Side chains at the interface of a nanobody and an S4 domain protein

The starting design is a nanobody (VHH) that meets its target with all three CDR loops and a little of its framework. The target is an RNA-binding S4 domain-containing protein from Arcanobacterium, or possibly one domain of it.

Target sequence: MEECALRLPVKLGQFLKIVNWAESGGEARALIQSGAVEVNGAPEIRHSHQLQEGDVVALKAENGMPAAAIDTYRLVAQ

Starting nanobody: QVQLQESGGGLVQAGGSLRLSCAASGNLGRILRMGWYRQAPGKERELVAGINRIGIIKYADSVKGRFTISRDNAKNTVYLQMNSLKPEDTAVYYCAVFVIRGGATVIVLEYWGQGTQVTVSS

This is the structural model for those sequences.
């Protein structure tokens, strides 16, 4: 599992831009609200959700296979 | 309207090499990741290698040091160089492309190739 080192806490929407899952705040909000982003194995739809050290954040496809995320990071403090 | 063209599979002896390619075409939107998955008979499909939009690469532990993924951004094409092949690498290899489509609603979609057989004989 890949780790992402960054200053924490960070909002979920900001995280999507940091890891290049989204190119803008508007895209990040839309992606999160669509249910494509999981935090610790559960969908998170709040763009402003605060991420902490140890959180696991995954990007999933709408029509994806049940066991696989497109991309996954574990957050570690800088 | 996305099409994936896979090539490069076949039969090879253990210790040999193969190079797979996958070209994506059509109305792709924005590609988040391209990669290779494989499925042996009676097994679940598993990730082999993936490369994301900014070039970050992920490998399955079973192929690290033997397989190399690379990308030609101009052609939306991903390659898998498979070296030191083993009989347990025998599987159907699938190219996958994950895209984000914008508009009034943003969605993430996955597209799969038809698969190419790789057979490694002992």
């Amino acid at each position: 599992m890949e780790e992402c080192a960054l200053r924490l806490p960070v909002k979920l929407g900001q995280f999507l831009k940091i890891v290049n899952w989204a190119e803008s705040g508007g895209e990040a909000r839309a992606l999160i609200q669509s249910g494509a982003v999981e935090v610790n194995g559960a969908p998170e739809i709040r763009h402003s959700h605060q991420l902490q050290e140890g959180d696991v954040v995954a990007l999933k496809a709408e029509n994806g296979m049940p066991a696989a995320a497109i991309d996954t990071y574990r957050l570690v403090a800088q | 309207q996305v099409q994936l063209q896979e090539s490069g599979g076949g039969l090879v002896q253990a210790g040999g090499s193969l190079r797979l390619s996958c070209a994506a075409s059509g109305n792709l939107g924005r590609i988040l990741r391209m990669g290779w998955y494989r499925q042996a008979p009676g097994k679940e499909r598993e990730l082999v290698a993936g490369i994301n939009r900014i070039g970050i690469i992920k490998y399955a532990d079973s192929v690290k040091g033997r397989f190399t993924i690379s990308r030609d951004n101009a052609k939306n094409t991903v390659y898998l160089q498979m070296n030191s092949l083993k009989p347990e690498d025998t599987a159907v290899y699938y190219c996958a492309v994950f895209v984000i489509r914008g508009g009034a609603t943003v969605i993430v979609l996955e597209y799969w190739g038809q698969g190419t057989q790789v057979t490694v004989s002992s």

Residues are numbered sequentially along each chain, without an antibody numbering scheme. All structures and binding effects here are model predictions, not experimental findings.

In CDR1, binder R30 forms salt bridges with target E23 and E27, and binder R33 lies against target I70. In CDR2, I54 touches target N20. CDR3 lays I100 and V106 on the target helix carrying L31, and F98, V108 and E110 on the loops between target A61 and I70. Framework residues R45 and W112 meet target M65. Each round makes a replacement in the binder and compares it with the reference, the best design so far.

We begin with V108P in CDR3. The valine rests on target A61 and I70, and its backbone hydrogen-bonds to that of target E62. This binder is predicted to bind more strongly than the starting design, and it becomes the reference. Proline keeps the backbone bond and the A61 contact, trading I70 for target L31 and A36, while binder I107 reaches E62. The nonpolar ring may suit this hydrophobic patch, although binder I100 and E110 give up some contacts.

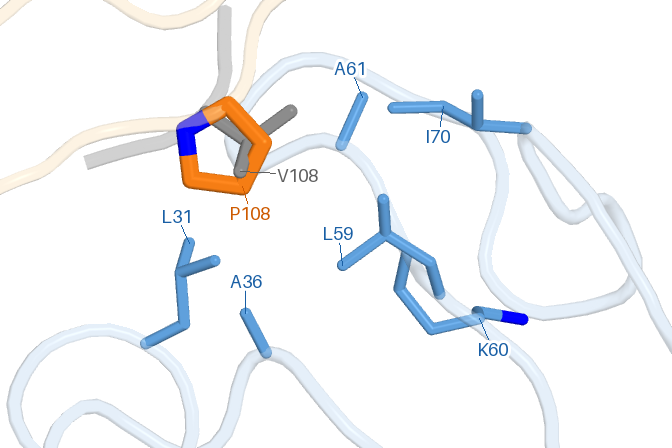
V108P near target L31, A36, A61 and I70, with the old side chain gray, the new one orange and target residues blue. The close-ups each come from a single predicted structure, whose polar contacts are dashed; a bond that most other predictions lack is treated as absent in the text.

Next is R33L in CDR1, where the reference arginine forms a salt bridge with target D71. Once R33L is made, the modelled interaction is undermined, so arginine stays. Leucine only grazes target I70 and has no charge to offer D71. The lost ion pair is the likely cost.

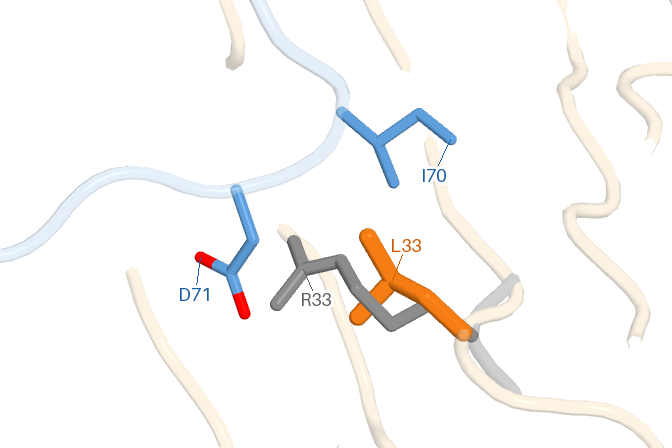
R33L beside target I70 and D71.

R30F, also in CDR1, replaces the arginine that lies against target E23 and pairs with it and E27. The prediction is that R30F severely impairs binding. The variant yields no reliable bound structure, so there are no new contacts to read. Presumably a neutral aromatic ring cannot stand in for a positive charge between glutamates.

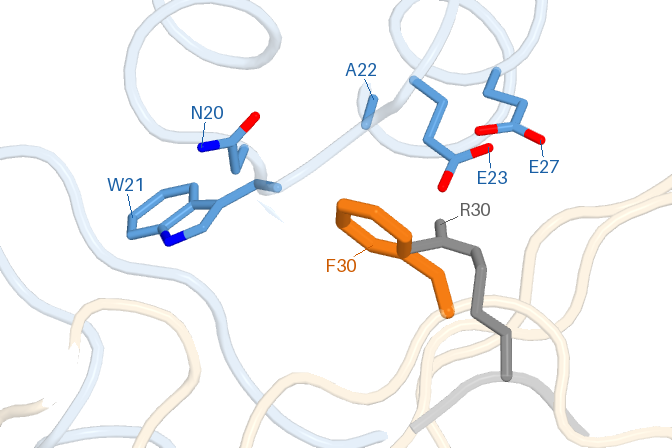
R30F with target E23, E27 and their neighbours.

L109F enlarges a CDR3 leucine that rests on target N63. Predicted binding after L109F is greatly reduced, and the model cannot place the nanobody with any certainty. The ring might crowd the target loop or disturb CDR3 itself, but no contacts are available to settle this.

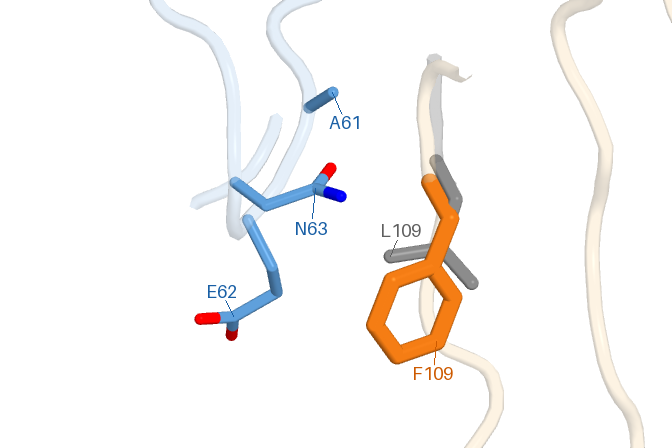
L109F next to target A61, E62 and N63.

R30G removes the side chain that bridges to target E23 and E27. The R30G variant shows far poorer computed binding, again without a dependable bound arrangement. Since a large ring and no side chain at all fare alike, the missing charge is a more plausible cause than size.

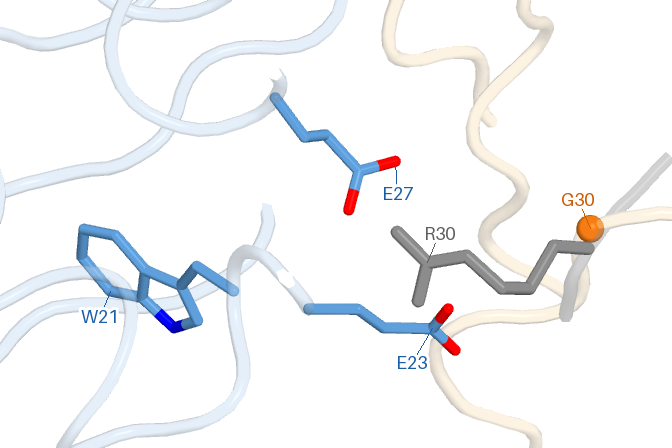
R30G near target W21, E23 and E27.

F98L trims a CDR3 phenylalanine that lies on target I70. This binder is expected to bind more strongly than the reference and takes its place, now carrying both P108 and L98. The leucine sits against target A61. Elsewhere, binder R33 settles on I70, N52 hydrogen-bonds to target Y73 and R53 meets target N20, while binder K58 loses its salt bridges to target E2 and D71. The smaller side chain may let CDR1 and CDR2 seat differently, with gains that outweigh the losses.

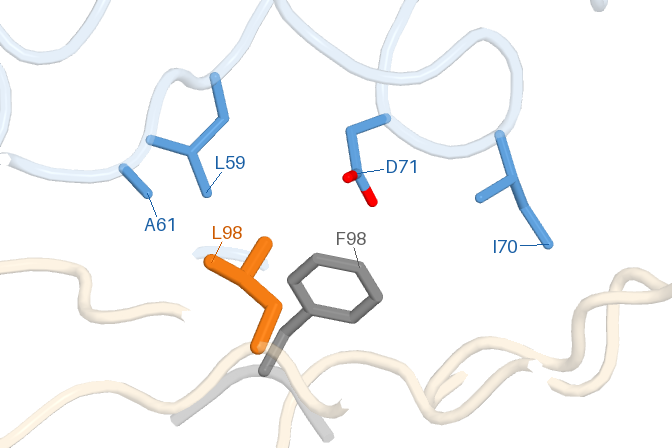
F98L among target L59, A61, I70 and D71.

In CDR2, R53K exchanges one positive residue for another. The arginine lies along target N20 and forms a salt bridge with target E23. With R53K in place, the predicted interaction weakens, and arginine is retained. Lysine keeps the salt bridge but loses N20. Charge alone therefore seems insufficient here, and the broad guanidinium group probably lets arginine serve both partners.

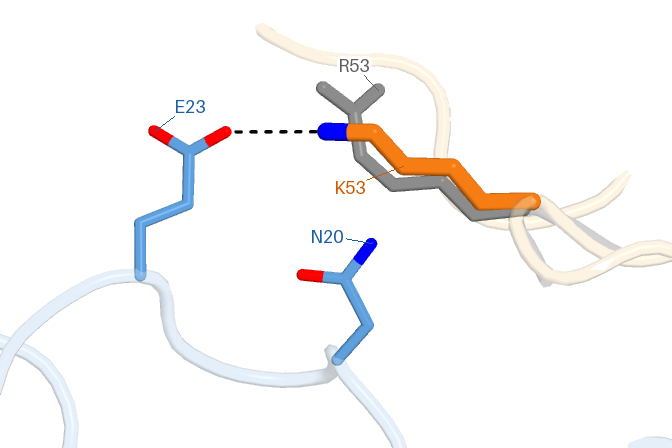
R53K facing target N20 and E23.

P108V restores the original CDR3 valine, this time alongside L98. The proline currently touches target L31, A36, L59 and K60 and keeps the backbone bond to E62. The model indicates that P108V improves binding, so this becomes the reference, differing from the start only by F98L. Valine holds the backbone bond and lies on target L59, K60 and A61, and binder I100 regains target E27.

The contacts do not clearly explain this reversal. Proline is favored when position 98 is phenylalanine and valine when it is leucine, which suggests that the positions influence each other. A replacement is best judged in the context of its neighbours.

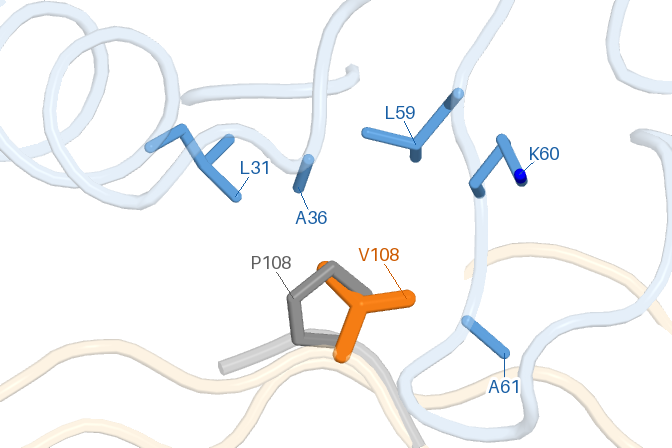
P108V with target L31, A36, L59, K60 and A61.

G50L adds a side chain to a CDR2 glycine that only brushes target I70. Computed binding after G50L is sharply reduced, and glycine remains. The leucine does pack against I70, but binder N52 loses its hydrogen bond to target Y73, and binder I56 leaves target E2 and Y73. The added bulk appears to push CDR2 off these strand residues, so a local gain can cost more nearby.

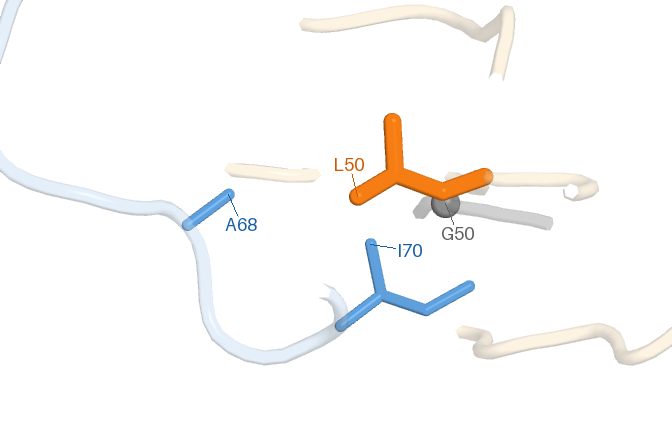
G50L beside target A68 and I70.

N52V replaces the CDR2 asparagine that hydrogen-bonds to target Y73. The N52V variant shows much poorer predicted binding and is set aside. Valine contacts target I70 instead, and binder W112 picks up target M65. Neither seems to make up for the bond to the tyrosine, which a hydrocarbon side chain cannot form.

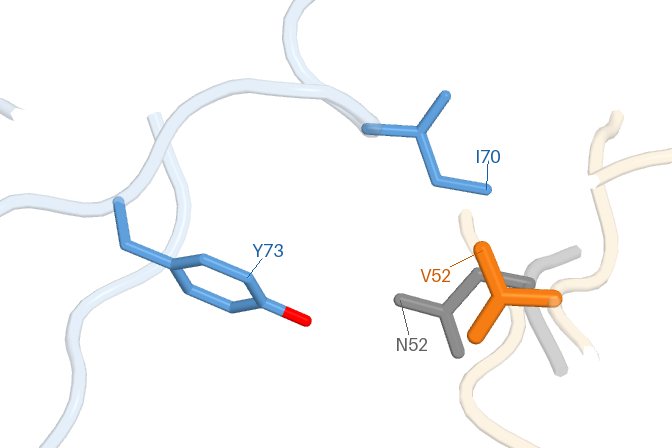
N52V near target I70 and Y73.

E110Q neutralizes a CDR3 glutamate that now makes only glancing contact with target A61 and N63. This binder is modelled to bind far more weakly than the reference, which stands. The backbone of Q110 hydrogen-bonds to N63, while binder V108 slips off target L59 and K60 and binder R53 shifts its hydrogen bond to the backbone of target N20. CDR3 may be sitting differently, but these changes do not readily account for so large a drop.

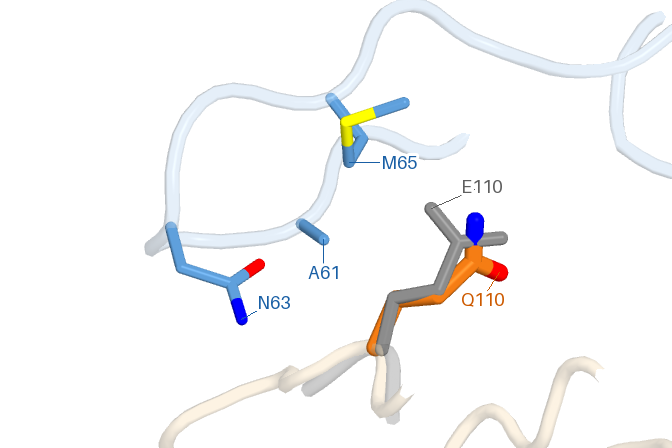
E110Q with target A61, N63 and M65.

L32G strips the side chain from a CDR1 leucine in light contact with target N20, W21 and L59. Once L32G is made, the computed interaction is badly undermined, so leucine stays. Glycine has no lasting contact with the target. Binder R53 also loses its hydrogen bond to N20, and I100 its contact with target E27. The leucine may support the surrounding loops, which would make it more valuable than its own contacts suggest.

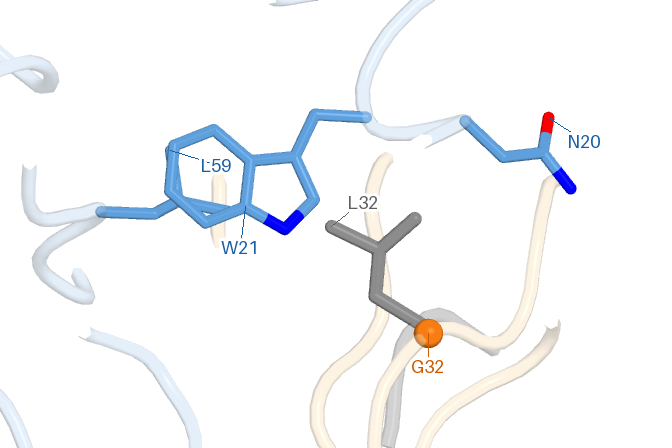
L32G near target N20, W21 and L59.

R30N puts a short, neutral, polar residue in place of the CDR1 arginine paired with target E23 and E27. R30N is expected to impair binding heavily and is not kept. Asparagine scarcely reaches E27, and the salt bridges are gone. Polarity without charge or length appears to be too little for this site.

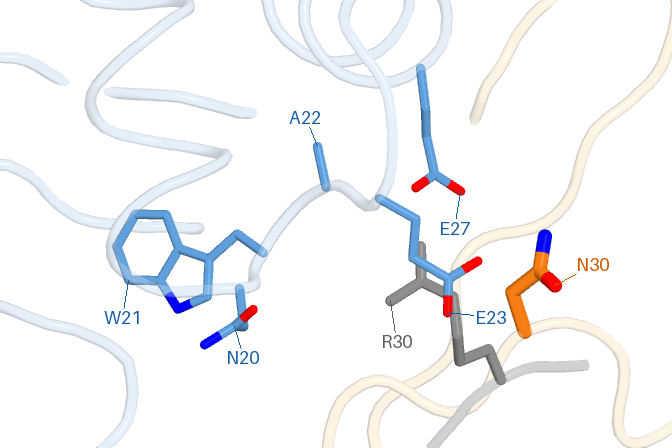
R30N with target E23, E27 and nearby residues.

R30W tries the largest aromatic side chain at the same position, where arginine both packs on target E23 and bridges to E23 and E27. Modelled binding after R30W is much reduced, and the reference is unchanged. Tryptophan preserves the packing on E23 but forms no salt bridge, and binder I100 loses E27. Every replacement tried at position 30 removes the positive charge, which is the simplest explanation for their shared result.

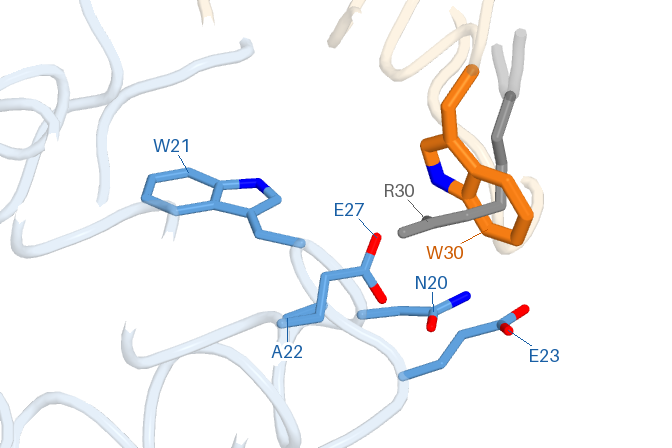
R30W with target E23, E27 and the loop from N20 to A22.

I100R introduces a positive charge in CDR3, where isoleucine rests on E27 and L31 of the target helix. The I100R variant shows far poorer predicted binding, so isoleucine is kept. Arginine does form a salt bridge with E27, but the packing on L31 disappears and binder I56 comes away from target E2 and Y73. Nonpolar cover for the helix seems to be worth more than another ion pair to a glutamate that binder R30 already serves in the reference.

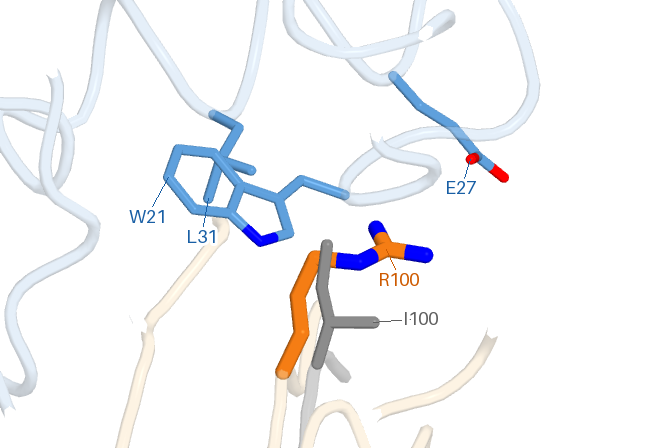
I100R beside target W21, E27 and L31.

R33D reverses the charge of the CDR1 arginine that lies on target I70 and pairs with D71. This binder is predicted to bind much more weakly than the reference and is discarded. Aspartate still touches I70 but brings a negative charge close to D71, and contacts with target N20, E27 and Y73 are lost elsewhere. Repulsion plausibly adds to the lost salt bridge, which would fit the milder penalty for neutral leucine, though that was judged against an earlier reference.

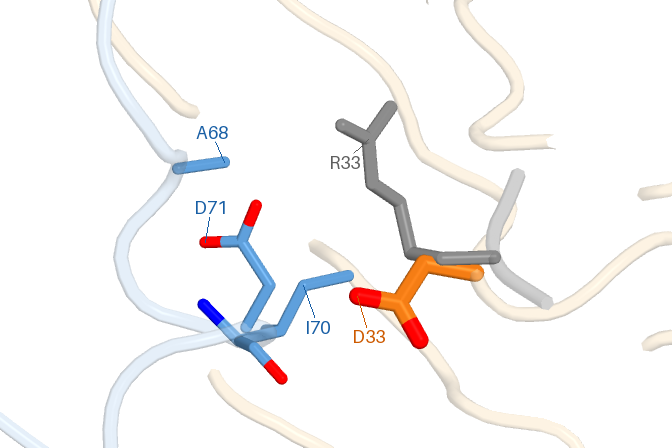
R33D near target A68, I70 and D71.

The best design overall is the reference established by P108V, whose only net change is F98L. It is predicted to bind far better than the starting nanobody, and its interface is modelled with confidence.

Final nanobody: QVQLQESGGGLVQAGGSLRLSCAASGNLGRILRMGWYRQAPGKERELVAGINRIGIIKYADSVKGRFTISRDNAKNTVYLQMNSLKPEDTAVYYCAVLVIRGGATVIVLEYWGQGTQVTVSS

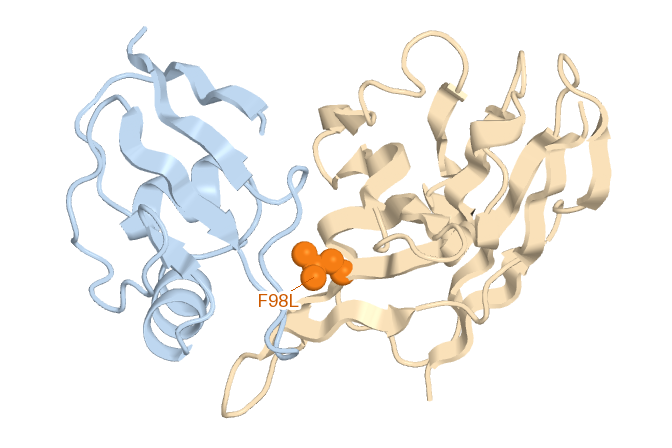
The final complex, with the target pale blue, the binder pale orange and the side chain changed by F98L as orange spheres.

The predictions favor a binder that answers this target's acidic residues with arginine: R30 for target E23 and E27, R33 for D71, and R53 for E23 and the neighbouring N20. They also favor moderately sized aliphatic side chains in CDR3, with I100 and V106 on the helix around target L31, L98 on target A61, and V108 along target L59 to A61, its backbone bonded to E62. In CDR2, polar N52 suits target Y73, with I56 packing beside it.

Residues with light contacts matter too, as the models prefer glycine at binder position 50, leucine at 32 and 109, and glutamate at 110. The changes to avoid are removing or reversing the CDR1 charges, shortening R53 to lysine, adding bulk at 50 or 109, and trading the packing of I100 or the hydrogen bond of N52 for a different kind of contact.